The target is a 29.5kD protein from Nostocales, possibly represented here by a single domain.

Target sequence: MGDDPKTSAPSNIATNSTIFDTTQIAEARSFFQKRWQPPSGLTQTLEYSLTVDVDGSIARILPLNKPAREFIDNTGIPAIGKPFVSGNKSGQNIRIRVVFSPDGKVKTFSESE

Starting minibinder: MLKLKNLKEDQAFILEFKGASMDVYRDEDGIIYFIFRLEDKDIYFEKSVPYNKRYLKKDAKKYLEEFQEVFKKYLSEKELKEVFEYFLKKLNQ

The predicted pose of the binder on its target:
């Protein structure tokens, strides 16, 4: 009974898997693409795992490499609790992997469990 | 859970074991990225190739072998073997 997501994952979770549907991933990519200004001389990507609450706000920011810790202010990642993407109707937090590249490109991915 | 062969665009397949991780990202431009990390040493190894479902598992295993070579100066031989065997086992599932 405590293993709801695993036991009932494909058939019993809200139809269409809206938690990690491509709309929220694309919204996050657009949000960050408008704001990302790579620092001069950057040679590595910045990578983050963002936990996103049901209302579309950030619940947790996890930098995954040294440049991500050093240059977080260049990313435009909003404060904890501020909505930045559409909410989801599943009632479950989602995780979005965000990659900021030195060439100016931002990529976003739904993290699988 | 998610199996590597079922990885969709804008999805990440993530394996973690004893402070190491293997992440596989499939982007919207048809590129697949293989990222290996040692969290506590802040060390990072990346490969990317055009996505091809037929070669996905083979490429993952190839780059896992390259990870062993890159990371052997940061991990003991025993630690590296344990991490490698765990990731390989998961890739074969």
């Amino acid at each position: 009974m405590g293993d709801d997501p695993k036991t009932s994952a494909p058939s019993n979770i809200a139809t269409n898997s809206t938690i990690f549907d491509t709309t929220q991933i694309a919204e996050a990519r657009s949000f960050f693409q408008k704001r990302w200004q790579p620092p001069s001389g950057l040679t590595q990507t910045l990578e983050y795992s963002l936990t996103v609450d049901v209302d579309g706000s950030i619940a947790r920011i996890l930098p995954l490499n040294k440049p991500a810790r050093e240059f977080i202010d260049n990313t435009g990642i909003p404060a904890i609790g501020k909505p930045f993407v559409s909410g989801n109707k599943s009632g479950q937090n989602i995780r979005i992997r965000v990659v900021f590249s030195p060439d100016g490109k931002v990529k976003t991915f739904s993290e699988s469990e | 859970m998610l199996k590597l062969k079922n990885l969709k665009e804008d999805q990440a397949f993530i394996l973690e074991f004893k402070g190491a991780s293997m992440d596989v990202y499939r982007d919207e431009d048809g590129i697949i990225y293989f990222i290996f990390r040692l969290e506590d040493k802040d060390i990072y190894f990346e490969k990317s190739v055009p996505y091809n479902k037929r070669y996905l598992k083979k490429d993952a295993k190839k780059y896992l072998e390259e990870f062993q070579e890159v990371f052997k100066k940061y991990l003991s031989e025993k630690e590296l073997k344990e991490v490698f065997e765990y990731f390989l086992k998961k890739l074969n599932q």

Every structure and change in binding described here came from a model's predictions, with nothing measured at the bench.

The first trial made Y25H in the binder's second strand, where Tyr25 hydrogen-bonded to the target's Glu47 and Arg97 and rested against Arg97, Val99 and Phe109. The variant was far less likely to bind, by the model, and had no reliable placement on the target. Histidine probably lacked the reach to combine tyrosine's packing with its hydrogen bonds.

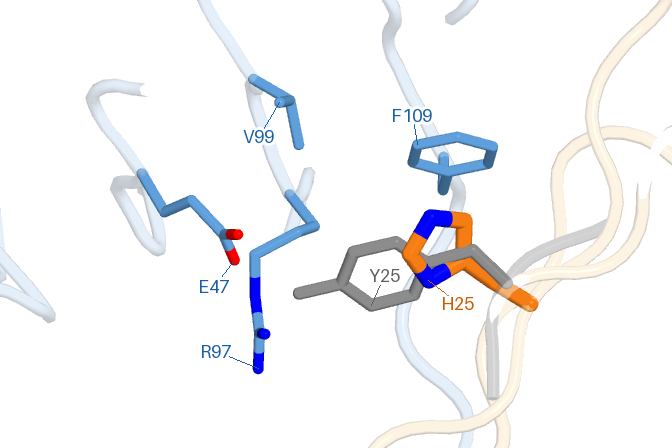
Y25H overlaid on the earlier pose near target Glu47, Arg97, Val99 and Phe109, with the old side chain gray, the new one orange and target residues blue. The close-ups each come from a single predicted structure, whose polar contacts are dashed; the discussion ignores those that don't recur across predictions.

Next came E28Y, at a binder loop glutamate that lay against the target's Arg29 and formed a salt bridge with it. The substitution was predicted to stabilize the complex, and this design became the incumbent. Tyr28 still touched Arg29, although that salt bridge disappeared, as did one between binder Asp29 and target Lys105. A broad ring against the arginine may have been worth more than an exposed charge pair.

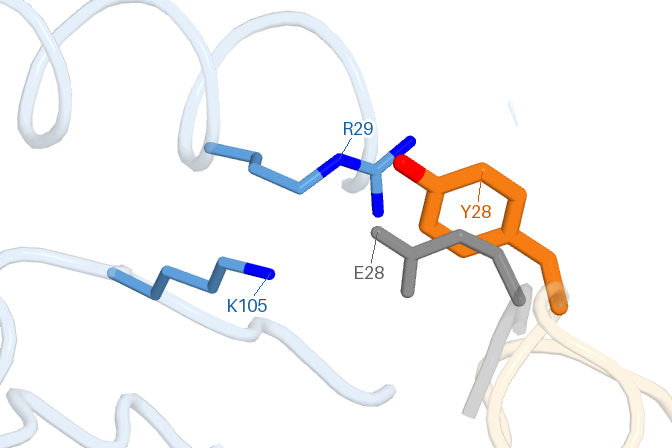
E28Y with target Arg29 and Lys105.

F13L changed a first-strand phenylalanine that only grazed the target's Ser112. It outperformed the incumbent in silico and was kept. Leu13 settled against target Glu113, while binder Ala12 gained contact with target Phe109. The smaller side chain may have let the strand sit more snugly.

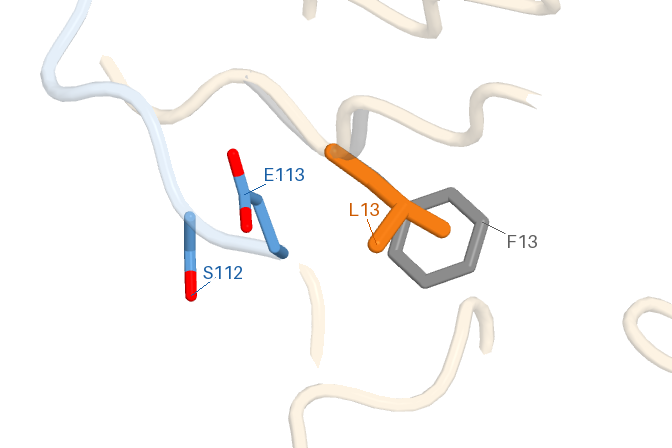
F13L with target Ser112 and Glu113.

In the fourth strand, D42N replaced an aspartate that paired with the target's Arg69 and hydrogen-bonded to the backbone of Lys66. The change was computed to be unfavorable. Asn42 managed a hydrogen bond to Arg69 but lost the salt bridge and the backbone contact. Since the two side chains are similar in size, the charge was probably what mattered.

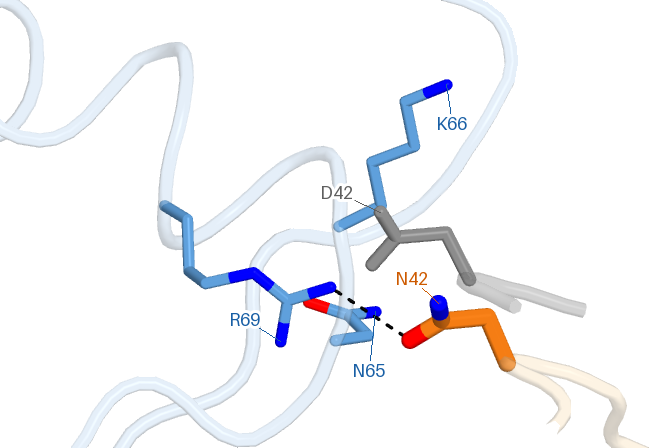
D42N with target Asn65, Lys66 and Arg69.

The fifth trial combined D29E, Y44F and E46K. The binder's loop residue Asp29 paired with target Lys105 in this comparison; on the fourth strand, Tyr44 brushed target Thr45 and Glu46 had no lasting partner. The trio was more likely to bind, by the model, and all three were carried forward. Glu29 reached both Lys105 and Lys107, Phe44 nestled against the target's Glu47, Leu64 and Asn65, and Lys46 bonded to Thr45 and formed a salt bridge with Glu47. Elsewhere, binder Tyr28 gained contact with Lys107, while binder Asp10 lost target Ile25 and Arg29. Longer reach, better packing and a complementary charge were all plausible contributors, but none was tested alone.

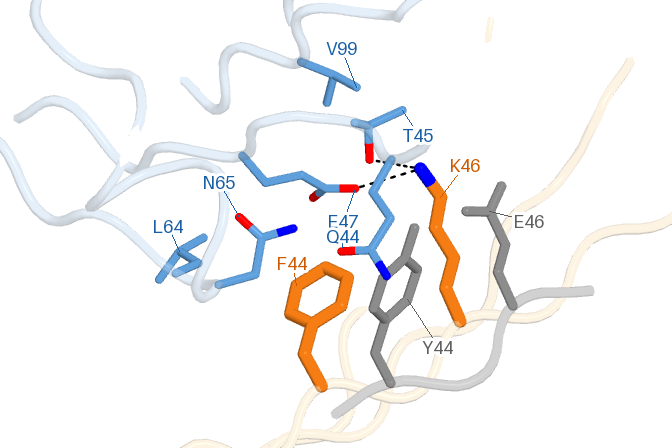
Y44F and E46K with target Thr45, Glu47, Leu64, Asn65 and Val99.

A12L, E16R and F44H followed. Binder Ala12 made backbone hydrogen bonds with the target's Ser110 and Ser112 and touched Glu111, Glu16 sat near the like-charged target Glu113, and Phe44 occupied its new patch around Leu64. This set was predicted to destabilize the complex greatly. Leu12 kept the backbone bonds and added contacts with target Arg97 and Phe109, and Arg16 paired with Glu113, though it also approached target Arg95. His44, however, held no stable contact, and binder Tyr25 lost target Glu47 and Val99. Those losses may have outweighed the gains.

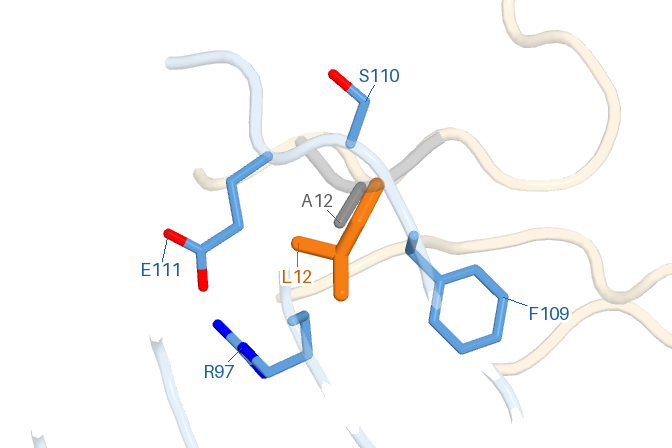
A12L with target Arg97, Phe109, Ser110 and Glu111.

The seventh trial made E16A, R26L, Y63N and K90R. Binder Glu16 was still close to target Glu113, Arg26 skimmed target Phe109, and the helical residues Tyr63 and Lys90 had no regular contact with the target. The combination was computed to be favorable and became the incumbent. Ala16 and Asn63 had no steady partners, Leu26 skimmed Phe109 as before, and Arg90 just reached Glu113. Relief of the repulsion between the glutamates could explain the gain, though no substitution could be credited individually.

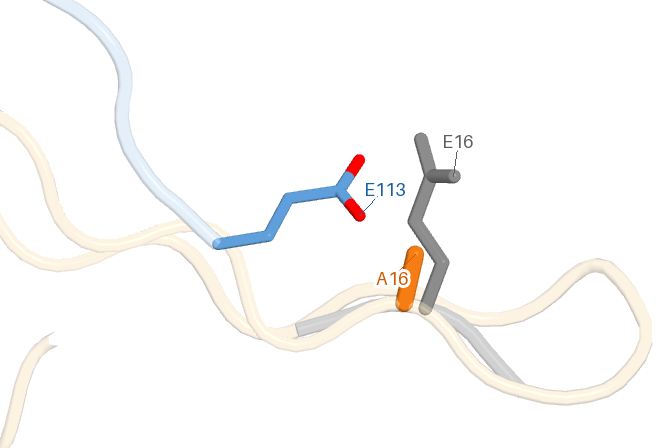
E16A with target Glu113.

D27S altered a second-strand aspartate that lay against the target's Lys107 and Phe109 and formed a salt bridge with the lysine. It underperformed badly in silico, and the model could not settle on a bound arrangement. Serine is shorter and uncharged, so the loss of the lysine pairing was a likely cause.

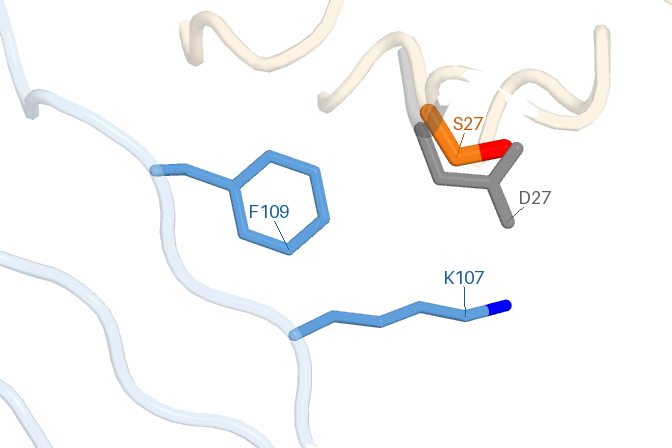
D27S overlaid on the earlier pose near target Lys107 and Phe109.

I14N, I35L and K46Y were tried together. Binder Ile14 leaned on target Glu111 and shared a backbone hydrogen bond with Ser112, Ile35 lightly touched target Glu47 and Arg97, and Lys46 paired with Glu47. By the model, the result was much less likely to bind. Asn14 kept the backbone bond without the packing, Leu35 changed little, and Tyr46 found no partner. Binder Tyr25 shifted its packing from Glu47 to Arg97, and Phe44 lost target Leu64. Giving up both nonpolar contact and a salt bridge probably accounted for the decline.

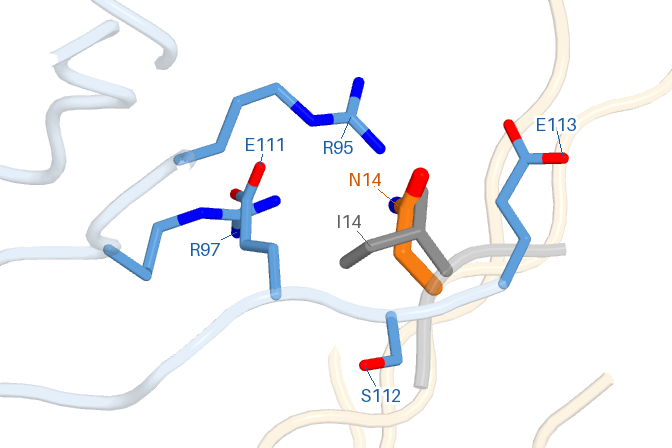
I14N with target Arg95, Arg97, Glu111, Ser112 and Glu113.

The tenth trial brought L2I, A12L, L13F and F44T. Binder Leu2 touched target Ser112 and made a backbone bond with Glu113, Ala12 paired with the target's terminal strand, Leu13 lay at the fringe of Ser112 and Glu113, and Phe44 covered the Leu64 patch. The four were computed to be strongly unfavorable, leaving no dependable model of the complex. They reversed the helpful F13L and removed the ring at 44, either of which might have contributed.

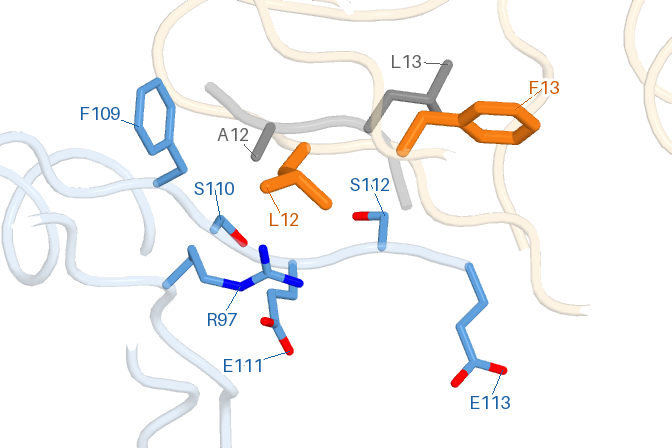
A12L and L13F with target Arg97, Phe109, Ser110, Glu111, Ser112 and Glu113.

Then came Q11K, I14V and F44Y. Binder Gln11 made glancing contact with the target's Phe20, Phe109, Ser110 and Ser112, Ile14 rested on Glu111, and Phe44 met Glu47, Leu64 and Asn65. A large destabilization was predicted. Lys11 gained a salt bridge with target Asp21, and Val14 preserved the isoleucine's contacts. Tyr44 hydrogen-bonded to Glu47 and still touched Asn65, but left Leu64, while binder Tyr25 stopped packing against Glu47. The added hydroxyl may have repositioned the ring, although these modest shifts did not clearly explain so large a drop.

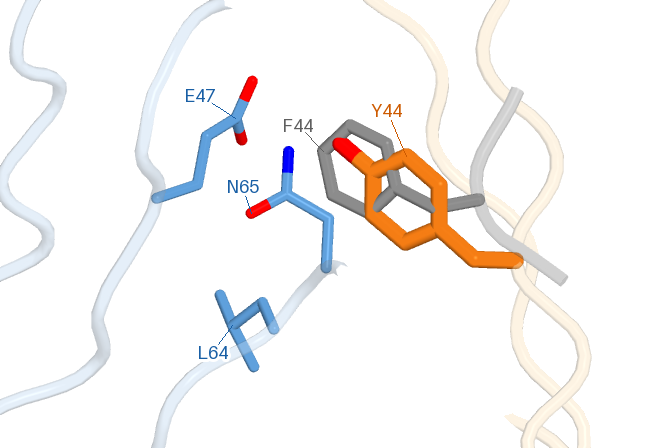
F44Y with target Glu47, Leu64 and Asn65.

D27G returned to the binder aspartate that contacted target Lys107 and Phe109. This variant fell far below the incumbent in silico, with no trustworthy docking position. Glycine removes the side chain and can loosen a strand, but the similar result with serine pointed toward the missing carboxylate.

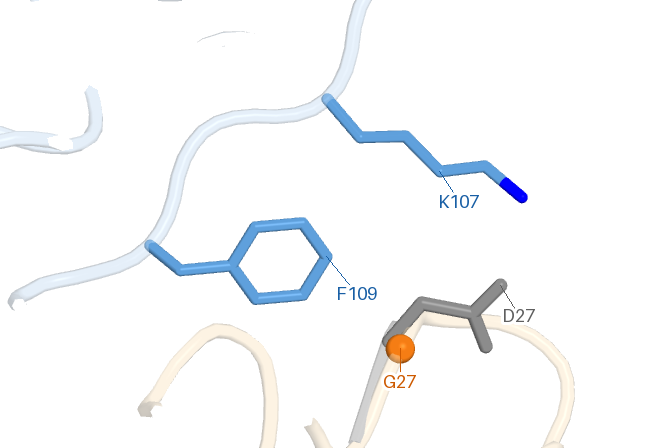
D27G overlaid on the earlier pose near target Lys107 and Phe109.

The thirteenth trial combined D27N, E29I, D42N and F44P. The three binder acids had paired with the target's Lys107, Lys105 and Arg69, and Phe44 had packed around Leu64. The model judged binding far less likely and gave no convincing arrangement. Several salt bridges were removed at once, and proline fits poorly within a strand, so there were many possible causes.

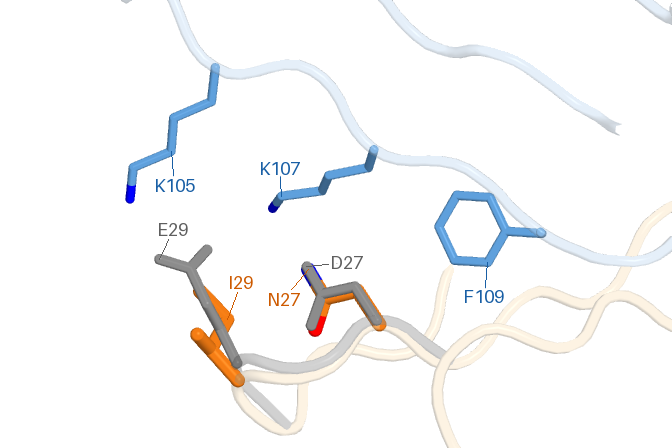
E29I and D27N overlaid on the earlier pose near target Lys105, Lys107 and Phe109.

A12E, D23L, Y28L and F44I came next. Binder Ala12 sat against target Glu111, Asp23 formed a salt bridge with target Arg97, Tyr28 lay across target Arg29 and Lys107, and Phe44 sat on the Leu64 patch. The set was predicted to be heavily destabilizing, and the binder's position became uncertain. An acid beside Glu111, a lost charge pair and two missing rings could each have played a part.

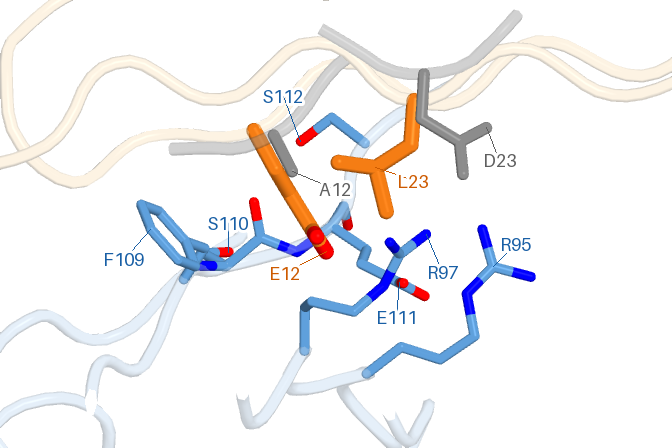
A12E and D23L overlaid on the earlier pose near target Arg95, Arg97, Phe109, Ser110, Glu111 and Ser112.

D10V replaced a first-strand aspartate that, in the incumbent, paired with the target's Arg29 and made a backbone hydrogen bond with Ser110. It was computed to be highly unfavorable, with no well-defined complex. Valine could in principle keep the backbone bond, suggesting that the aspartate's charge or shape mattered.

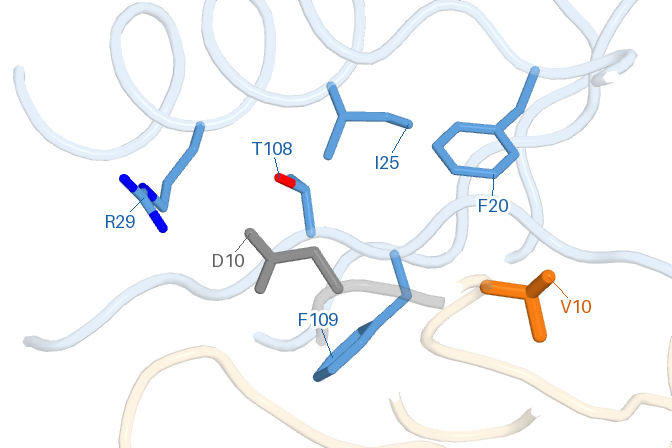
D10V overlaid on the earlier pose near target Phe20, Ile25, Arg29, Thr108 and Phe109.

The sixteenth trial made A12H, D27Q, Y28W and F44S. Binder Ala12 paired with target Ser110 and Ser112, Asp27 and Tyr28 both contacted target Lys107, and Phe44 met target Glu47, Leu64 and Asn65. The variant underperformed by a wide margin in silico and could not be placed with confidence. Losing Asp27 fitted the earlier pattern, but extra bulk at 12 and 28 or the missing ring at 44 might also have hurt.

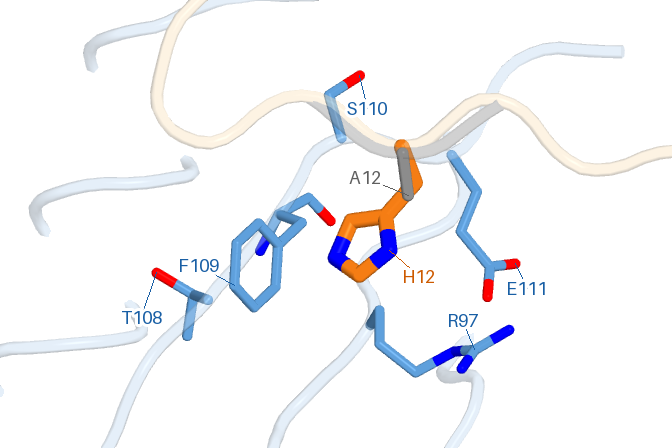
A12H overlaid on the earlier pose near target Arg97, Thr108, Phe109, Ser110 and Glu111.

The best design was therefore the one from the seventh trial, carrying F13L, E16A, R26L, E28Y, D29E, Y44F, E46K, Y63N and K90R. It had a confidently modelled interface and was far more likely to bind than the starting design, by the model.

Final minibinder: MLKLKNLKEDQALILAFKGASMDVYLDYEGIIYFIFRLEDKDIFFKKSVPYNKRYLKKDAKKNLEEFQEVFKKYLSEKELKEVFEYFLKRLNQ

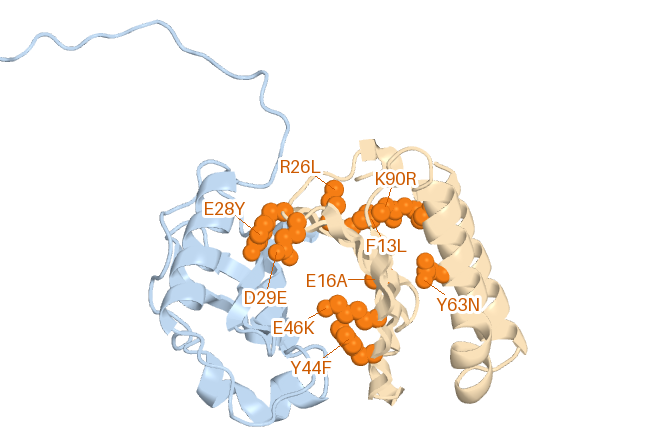
The final complex, with the target pale blue, the binder pale orange and side chains that differ from the start shown as orange spheres.

Against this target, the predictions favored backbone pairing of binder positions 10, 12 and 14 with the target's Ser110 and Ser112, alongside acids facing its basic residues. Single substitutions supported Asp10 opposite Arg29, Asp27 opposite Lys107 and Asp42 opposite Arg69. Binder Asp23 and Glu29 added modelled pairings with target Arg97 and with Lys105 and Lys107, respectively.

The model also preferred tyrosine at binder position 25, against target Glu47 and Phe109, tyrosine at 28, against target Arg29, and leucine over phenylalanine at 13. With evidence only from combined substitutions, it leaned toward a small Ala12, a nonpolar Ile14, Phe44 against target Leu64, Lys46 beside target Glu47, and no acid at 16 near target Glu113. The predictions argued against neutralizing the interface acids or shrinking Tyr25 to histidine and, more tentatively, against enlarging Ala12 or replacing Phe44, even when the new design gained contacts elsewhere.